Interviewer: Our starting design is an antibody Fv against an HTH cro/C1-type domain-containing protein.

The target sequence is: MIVENDLKSYRDKEGITQEKLAAEVGVSRQTINAIETRKYNPSLELALSLANWFNTSVEDLFWIYNNG

The Fv starts as: VH: QVQLQQSGAEVMKPGASVKISCKGTGYDFTDFDIEWVKQRPGHGLERIGEINPETGDTNYNEKFRGKATFTADKSSKTAYMQLSSLTSEDSAVYYCARLKDKGPYPDYWGQGTSVTVSS VL: DVLMTQTPLSLPVSLGDQASISCRSSQSLVNFLGINMLEWYLQKPGQSPKLLIYKASNRASGVPDRFSGSGSGTDFTLKISRVEAEDLGVYYCFQLYHDPSTFGGGTKLEIK

Predicted structure:
Amino acid sequence: MIVENDLKSYRDKEGITQEKLAAEVGVSRQTINAIETRKYNPSLELALSLANWFNTSVEDLFWIYNNG
Amino acid sequence: QVQLQQSGAEVMKPGASVKISCKGTGYDFTDFDIEWVKQRPGHGLERIGEINPETGDTNYNEKFRGKATFTADKSSKTAYMQLSSLTSEDSAVYYCARLKDKGPYPDYWGQGTSVTVSS
Amino acid sequence: DVLMTQTPLSLPVSLGDQASISCRSSQSLVNFLGINMLEWYLQKPGQSPKLLIYKASNRASGVPDRFSGSGSGTDFTLKISRVEAEDLGVYYCFQLYHDPSTFGGGTKLEIK
């Protein structure tokens, strides 16, 4: 089951590259891209780290169902 | 077993271009970015940049922008680096390396390709 | 660009000695999570570089526990508790936090 996300939108708002975000949370740029393209579910630790980076809740950034 | 096989040594004249290949076997080629590194005697190692072979997206060290061009061919599982307008400063050993999926680190390296630019 | 300064440039040792290599960066390598984005590589003669240590202190797979990395911020150290012949070569530190990522100048470990 693939976790849905708004990671690209949040990253675009901050004006940072996948490479910069990856460095800040200690993963590869490939990992960030795989999350953004829904090829990979982040670990809980990584999801929380990303939410903290953007100063948002994990539920605003990641979800399983989007009922609108 | 993971292997990165690079093309052979090149002897080139100033002003020419060269294209170095890096074929990845033993793994899913498009799942890992390929990094390129330059090594000159006495200058250590310099990162040139990387390519995502799935998307073709590239990221170049600004020092090498306009000097190096990366491409990748999914069907042949091969990444390429072209160096243009060669000078003696471009004489070096060039490595390709696979970036680790779960970390930002190269885990497998090619054997290196020597480029010699002679006047 | 972030300057990575290694000392010493050459480190002659006898087999079985402890070896210590220093790396200093011109800027902090600590990321948002408090992780030091610093690596150590060994390049043996005629071979490509191989990763030894990532995130300043974590050994890569297959690296013997006689290798240890330490340090934080701008000052980092690689130690080899008992040098073996297979450890000879050039050691590089590498930062991957600041763009562009940069290598140190290298430290040659050799038999005296």

How does it sit?

Designer: Every structure and binding effect here is predicted, with no binder made or tested. Numbering runs sequentially along each chain, and residues labelled VH or VL are the binder's.

VL covers the target's helix end around A23 and E24. VL N31 hydrogen-bonds to the backbone there, and VL Y97 packs against both residues and bonds to E24. VL F32 reaches target N52 and W53, while VL L33 rests on target V25 and S49. VH D33 and VH E54 form salt bridges with target R29 and K39 respectively. Two acids, VH E50 and VL D99, lie near the target's acidic E19.

Interviewer: The first trial makes VH N52D, VL I35Q and VL D99S. Verdict?

Designer: Beneficial, in the prediction, so this becomes the parent. VL S99 removes a negative charge beside target E19, which plausibly eases repulsion. VH D52 only grazes target R29 and N33, as the asparagine did, and VL Q35 comes within faint reach of target V25 and G26. No single mutation can take the credit.

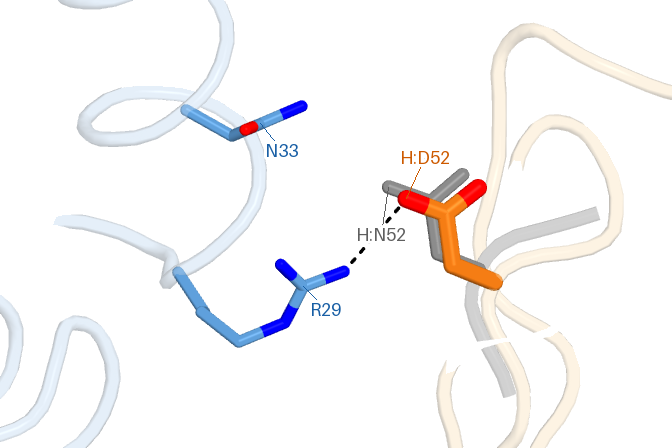
VH N52D beside target R29 and N33, with the old side chain gray, the new one orange and the target's residues blue. The close-ups each come from a single predicted structure, whose polar contacts are dashed; the description keeps to bonds found in a majority of the models.

Interviewer: Which direction does affinity move with VH L99V and VL L33G?

Designer: Downward, the model says. Glycine at VL 33 makes a backbone hydrogen bond with target E24 but has no side chain to cover V25 and S49, and that lost packing is the likelier cause. VH 99 merely shifts a light touch from target Q30 to S28.

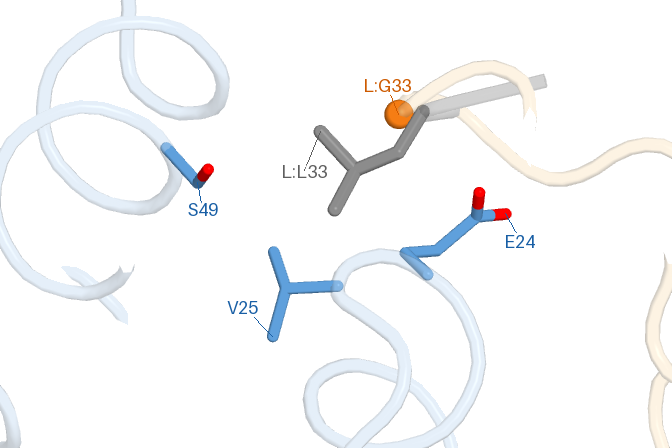
VL L33G with target E24, V25 and S49.

Interviewer: Suppose VH K102F and VL S101Y were present. Would this be a poorer binder?

Designer: No, a better one is predicted, and both carry forward. The lysine at VH 102 only skims the target, whereas phenylalanine packs against target Y40. At VL 101, a serine without steady contact becomes a tyrosine lying against target E19. Both rings seem to cover surface that was going unused.

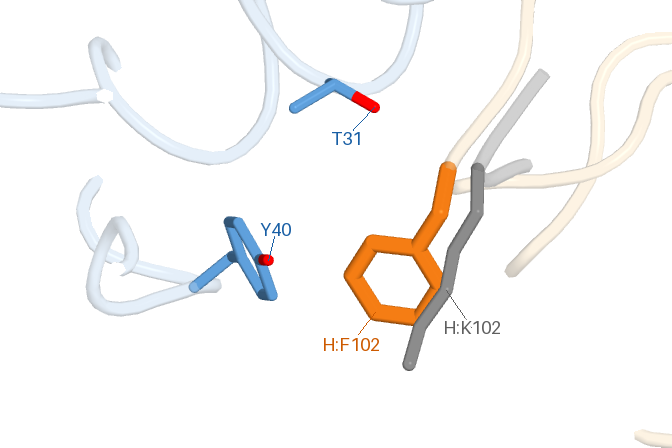
VH K102F with target T31 and Y40.

Interviewer: Is binding better after VL L33N, VL L96V and VL Y97N, or not?

Designer: Not. It's predicted to be far worse. VL N97 loses the tyrosine's packing on target A23 and E24 and its hydrogen bond to E24. VL N33 gains bonds to target E24, V25 and S49, but polar groups must shed water to make them, so the return may be small. VL 96 stays marginal to target A23.

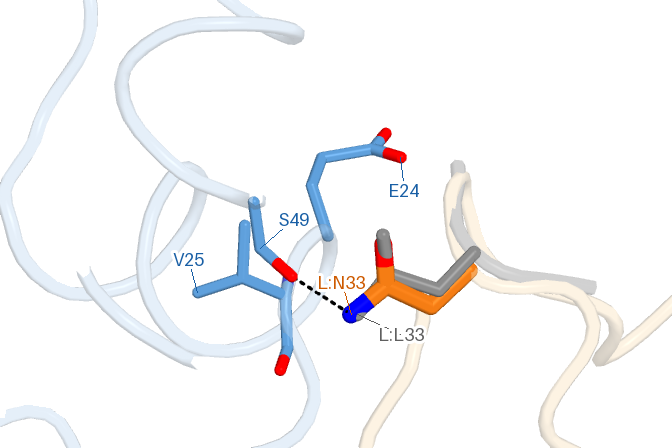
VL L33N with target E24, V25 and S49.

Interviewer: Could you help me understand how VH E50S, VH D52G and VL Y97R affect recognition?

Designer: Predicted recognition suffers badly. VL R97 forms a salt bridge with target E24, but gives up the ring's packing and brings positive charge near target K20. VH S50 escapes target E19 yet forfeits the parent's salt bridge to R29. VH 52 has little contact to lose, so I suspect the other two.

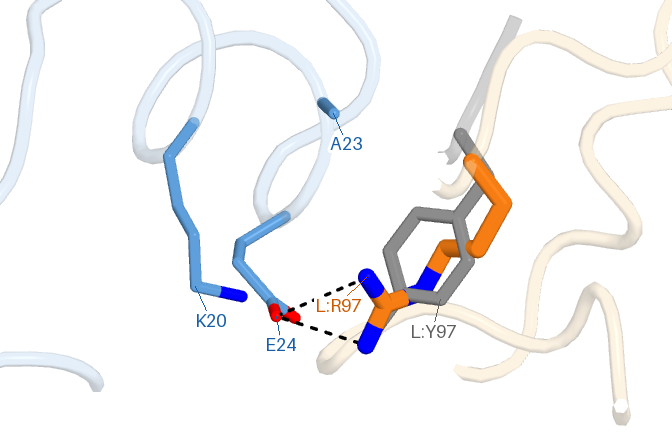
VL Y97R with target K20, A23 and E24.

Interviewer: Suppose VH L99Y and VL Y101D were introduced. What would happen to binding?

Designer: Probably little change, by the prediction, and the parent stays. VH 99 moves its packing from target Q30 to S28. VL 101 trades packing on target E19 for a like charge beside it, which looks unfavorable. Either the mutations offset each other or that spot is forgiving.

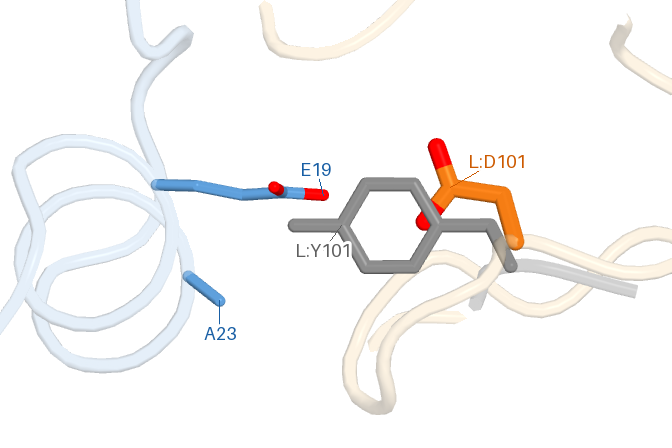
VL Y101D with target E19 and A23.

Interviewer: Verdict on VH P104L, VL F32Y and VL L33G?

Designer: Strongly detrimental, as modelled. VH L104 packs more closely than proline on target G26, V27 and S28. VL Y32 keeps the phenylalanine's contacts and adds a bond to the backbone of target N52. But VL G33 again leaves target V25 and S49 uncovered. That may contribute, though the contacts don't explain so large a drop.

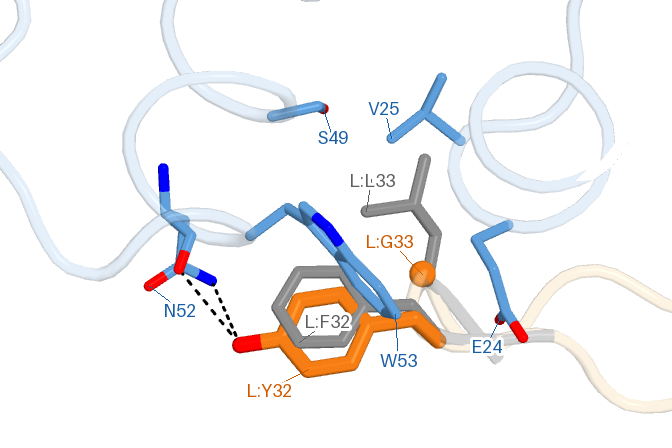
VL F32Y and VL L33G with target E24, V25, S49, N52 and W53.

Interviewer: Which way does affinity go with VH G103H and VL Y97V?

Designer: Steeply downward, in the prediction. Valine at VL 97 is hydrophobic but short, and it neither packs on target A23 and E24 nor offers a hydroxyl. VH 103 just brushes target S28 either way, although replacing glycine could strain the loop. A new bond from VL Y101 to the backbone of target E19 doesn't compensate.

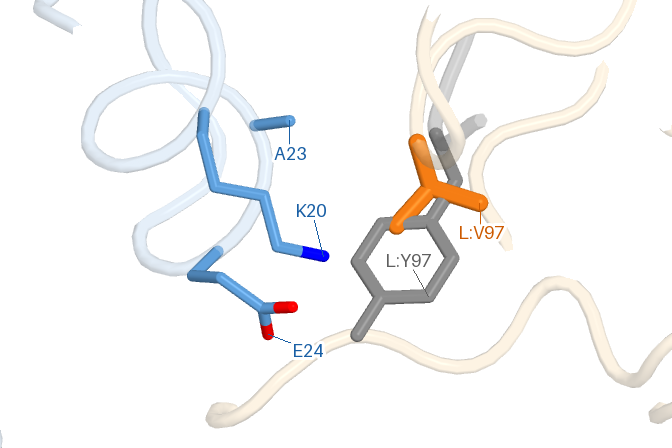
VL Y97V with target K20, A23 and E24.

Interviewer: With VH P104E and VH D107V, would it become a poorer binder?

Designer: No, it's predicted to be a better one, and this is the new parent. Neither new side chain steadily contacts the target, and the proline's faint touch on target G26 to S28 disappears. However, VH G103 gains a backbone hydrogen bond to target T31. I infer that CDR-H3 settles differently, perhaps freed from proline's constraint.

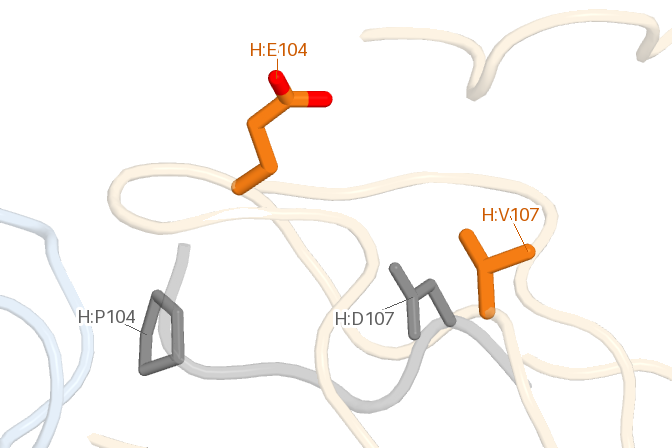
VH P104E and VH D107V, with the old binder laid onto the new pose and no target residue close enough to draw.

Interviewer: Is binding better after VH D33Y and VH L99M?

Designer: Not better; the computed binding is about the same, so we keep the parent. VH Y33 loses the salt bridge to target R29 but retains the backbone bond and packing at Q30 and adds a bond to target N33, perhaps an even exchange. VH M99 packs on target Q30 as leucine does.

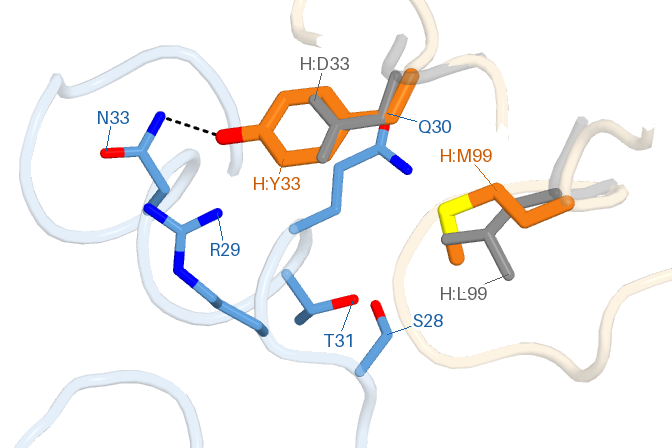
VH D33Y and VH L99M with target S28, R29, Q30, T31 and N33.

Interviewer: What do VL N31R and VL S99L do to recognition?

Designer: It suffers severely in the model, which can no longer place the binder with confidence. In the parent, VL N31 bonds to the backbone of target A23 and E24, and VL S99 bonds to target E19. A long arginine and a nonpolar leucine may suit neither job, but their contacts can't be read.

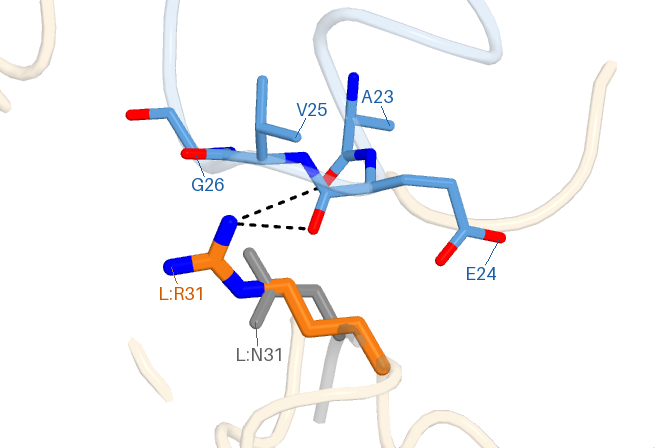
VL N31R with target A23, E24, V25 and G26.

Interviewer: Suppose we introduce VH D33K, VL N31H and VL M37I. What happens?

Designer: Binding is predicted to weaken greatly, again without a reliable pose. VH K33 puts a positive charge where aspartate paired with target R29. VL H31 replaces the small amide that bonds to the target's backbone, and branched VL I37 replaces a flexible methionine on target G26. Any could be responsible.

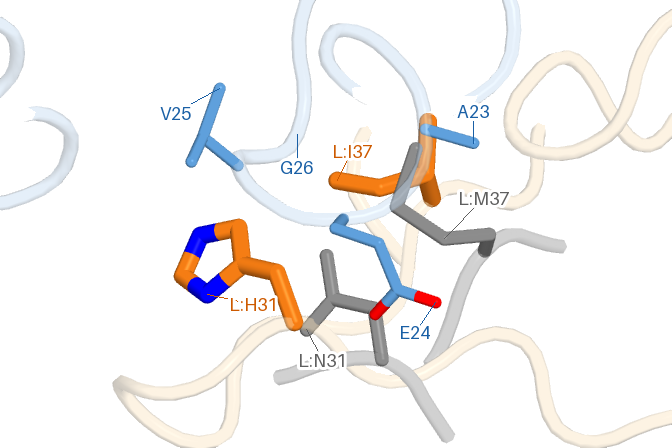
VL N31H and VL M37I with target A23, E24, V25 and G26, the variant laid onto the earlier design's pose.

Interviewer: Verdict on VH D31E, VL L33H and VL S99L?

Designer: Very detrimental, by the prediction. VL H33 bonds to target E24 and S49 but leaves V25, and VL L99 cannot keep serine's bond to target E19. VH 31 remains peripheral. Elsewhere VH F32 takes up packing on target Q30 as VH L99 loses it, and VH G103 loses its bond to target T31, so the disturbance appears to spread.

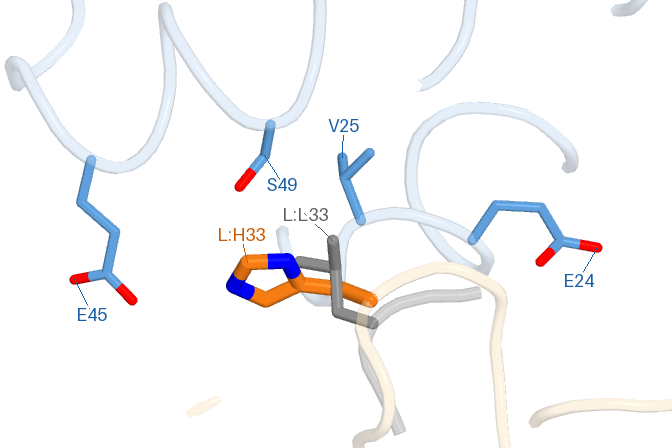
VL L33H with target E24, V25, E45 and S49.

Interviewer: Where does affinity move with VH F102Y, VL Y97R and VL S99T?

Designer: Predicted affinity moves down. VH Y102 keeps the parent's packing on target Q30, T31, A34 and Y40, so the cost probably lies in VL. There, R97 again swaps ring packing for a salt bridge to target E24, close to the like-charged K20. VL T99 packs on target E19 without bonding, and VL Y101 slips off that residue.

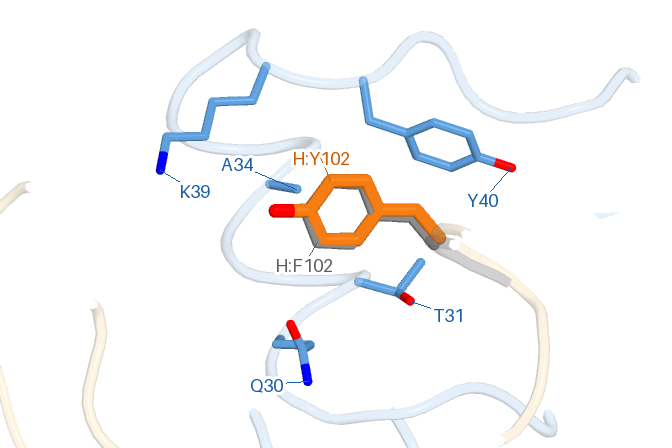
VH F102Y with target Q30, T31, A34, K39 and Y40.

Interviewer: Would VL F32L, VL L96M and VL Y97S make it a poorer binder?

Designer: Yes, a much poorer one is expected. VL L32 still packs on target E24 and W53, but loses N52 and one backbone bond to E24. VL S97 and VL M96 only graze target A23. Losing two aromatic rings apparently outweighs a new salt bridge from VH R47 to target E19.

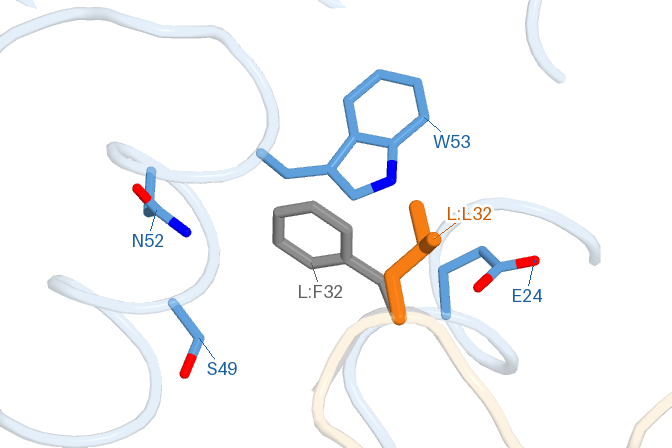
VL F32L with target E24, S49, N52 and W53.

Interviewer: And after VH D31G and VL F32V, is binding better or not?

Designer: It's far worse, as computed. Like leucine, valine at VL 32 loses target N52 and one backbone bond to E24, and VL L33 also comes off target S49. VH Y105 gains a bond to the backbone of target G26. Since VH D31 hardly reaches target K39 in the parent, the missing ring is the stronger suspect.

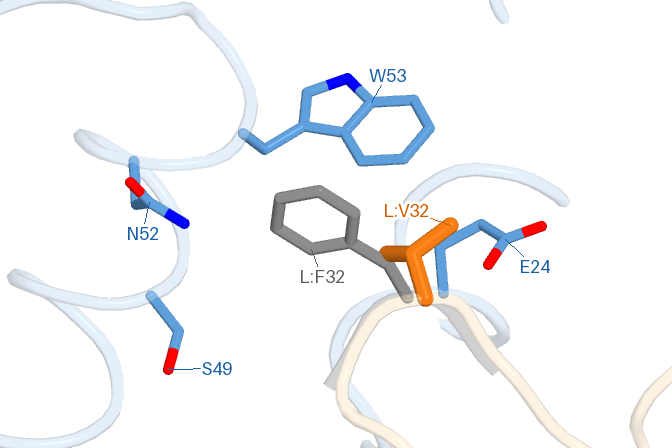
VL F32V with target E24, S49, N52 and W53.

Interviewer: How do VH L99R and VH F102W affect recognition?

Designer: It looks essentially the same in the prediction, so the parent stands. VH W102 keeps the phenylalanine's packing and extends to target K39, while VH R99 loosens from target Q30. VH D31 and VH D52 gain salt bridges to target K39 and R29 respectively, but VH D33 loses its backbone bond to Q30. The bond to target E19 passes from VL S99 to VL Y101. These exchanges seem to cancel.

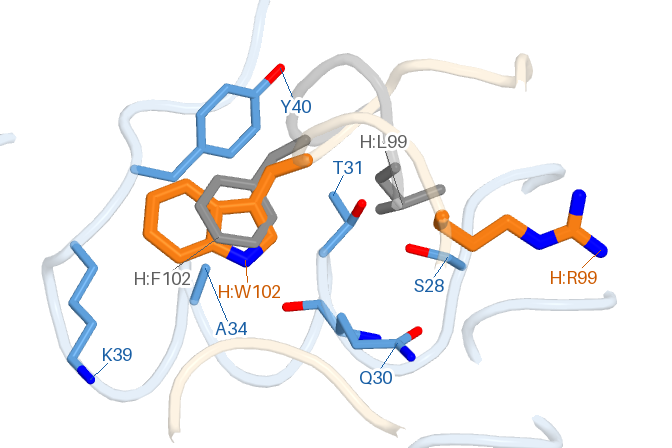
VH F102W and VH L99R with target S28, Q30, T31, A34, K39 and Y40.

Interviewer: Which design is best overall?

Designer: The one carrying VH N52D, K102F, P104E and D107V with VL I35Q, D99S and S101Y. It has a confidently modelled interface and is predicted to bind far better than the start.

Its sequence is: VH: QVQLQQSGAEVMKPGASVKISCKGTGYDFTDFDIEWVKQRPGHGLERIGEIDPETGDTNYNEKFRGKATFTADKSSKTAYMQLSSLTSEDSAVYYCARLKDFGEYPVYWGQGTSVTVSS VL: DVLMTQTPLSLPVSLGDQASISCRSSQSLVNFLGQNMLEWYLQKPGQSPKLLIYKASNRASGVPDRFSGSGSGTDFTLKISRVEAEDLGVYYCFQLYHSPYTFGGGTKLEIK

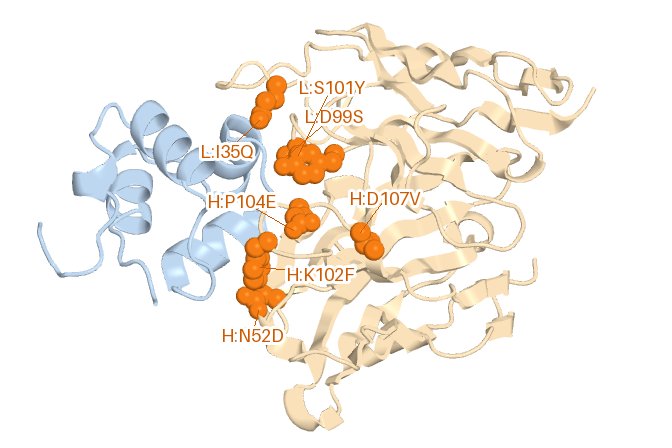
The whole final complex, with the target pale blue, the binder pale orange and side chains that differ from the start as orange spheres.

Interviewer: So what does this target want from a binder?

Designer: Allowing that the mutations come in groups, the predictions favor a close VL fit around target A23 to G26. That means tyrosine at VL 97, phenylalanine at VL 32 reaching target N52 and W53, leucine at VL 33 over target V25, and asparagine at VL 31 for backbone bonds. Near target E19, they favor a small hydrogen-bonding serine at VL 99, with tyrosine at VL 101 apparently less essential.

In VH, they favor an aromatic residue at 102 against target Y40, and a loop that lets G103 bond to target T31. Acids at VH 33, 50 and 54 complement target R29 and K39, though VH 33 can also be tyrosine and VH 99 seems tolerant.

Avoid shrinking the VL rings, trading their packing or that of VL L33 for polar contacts, and putting bulkier residues at VL 31 or VL 99.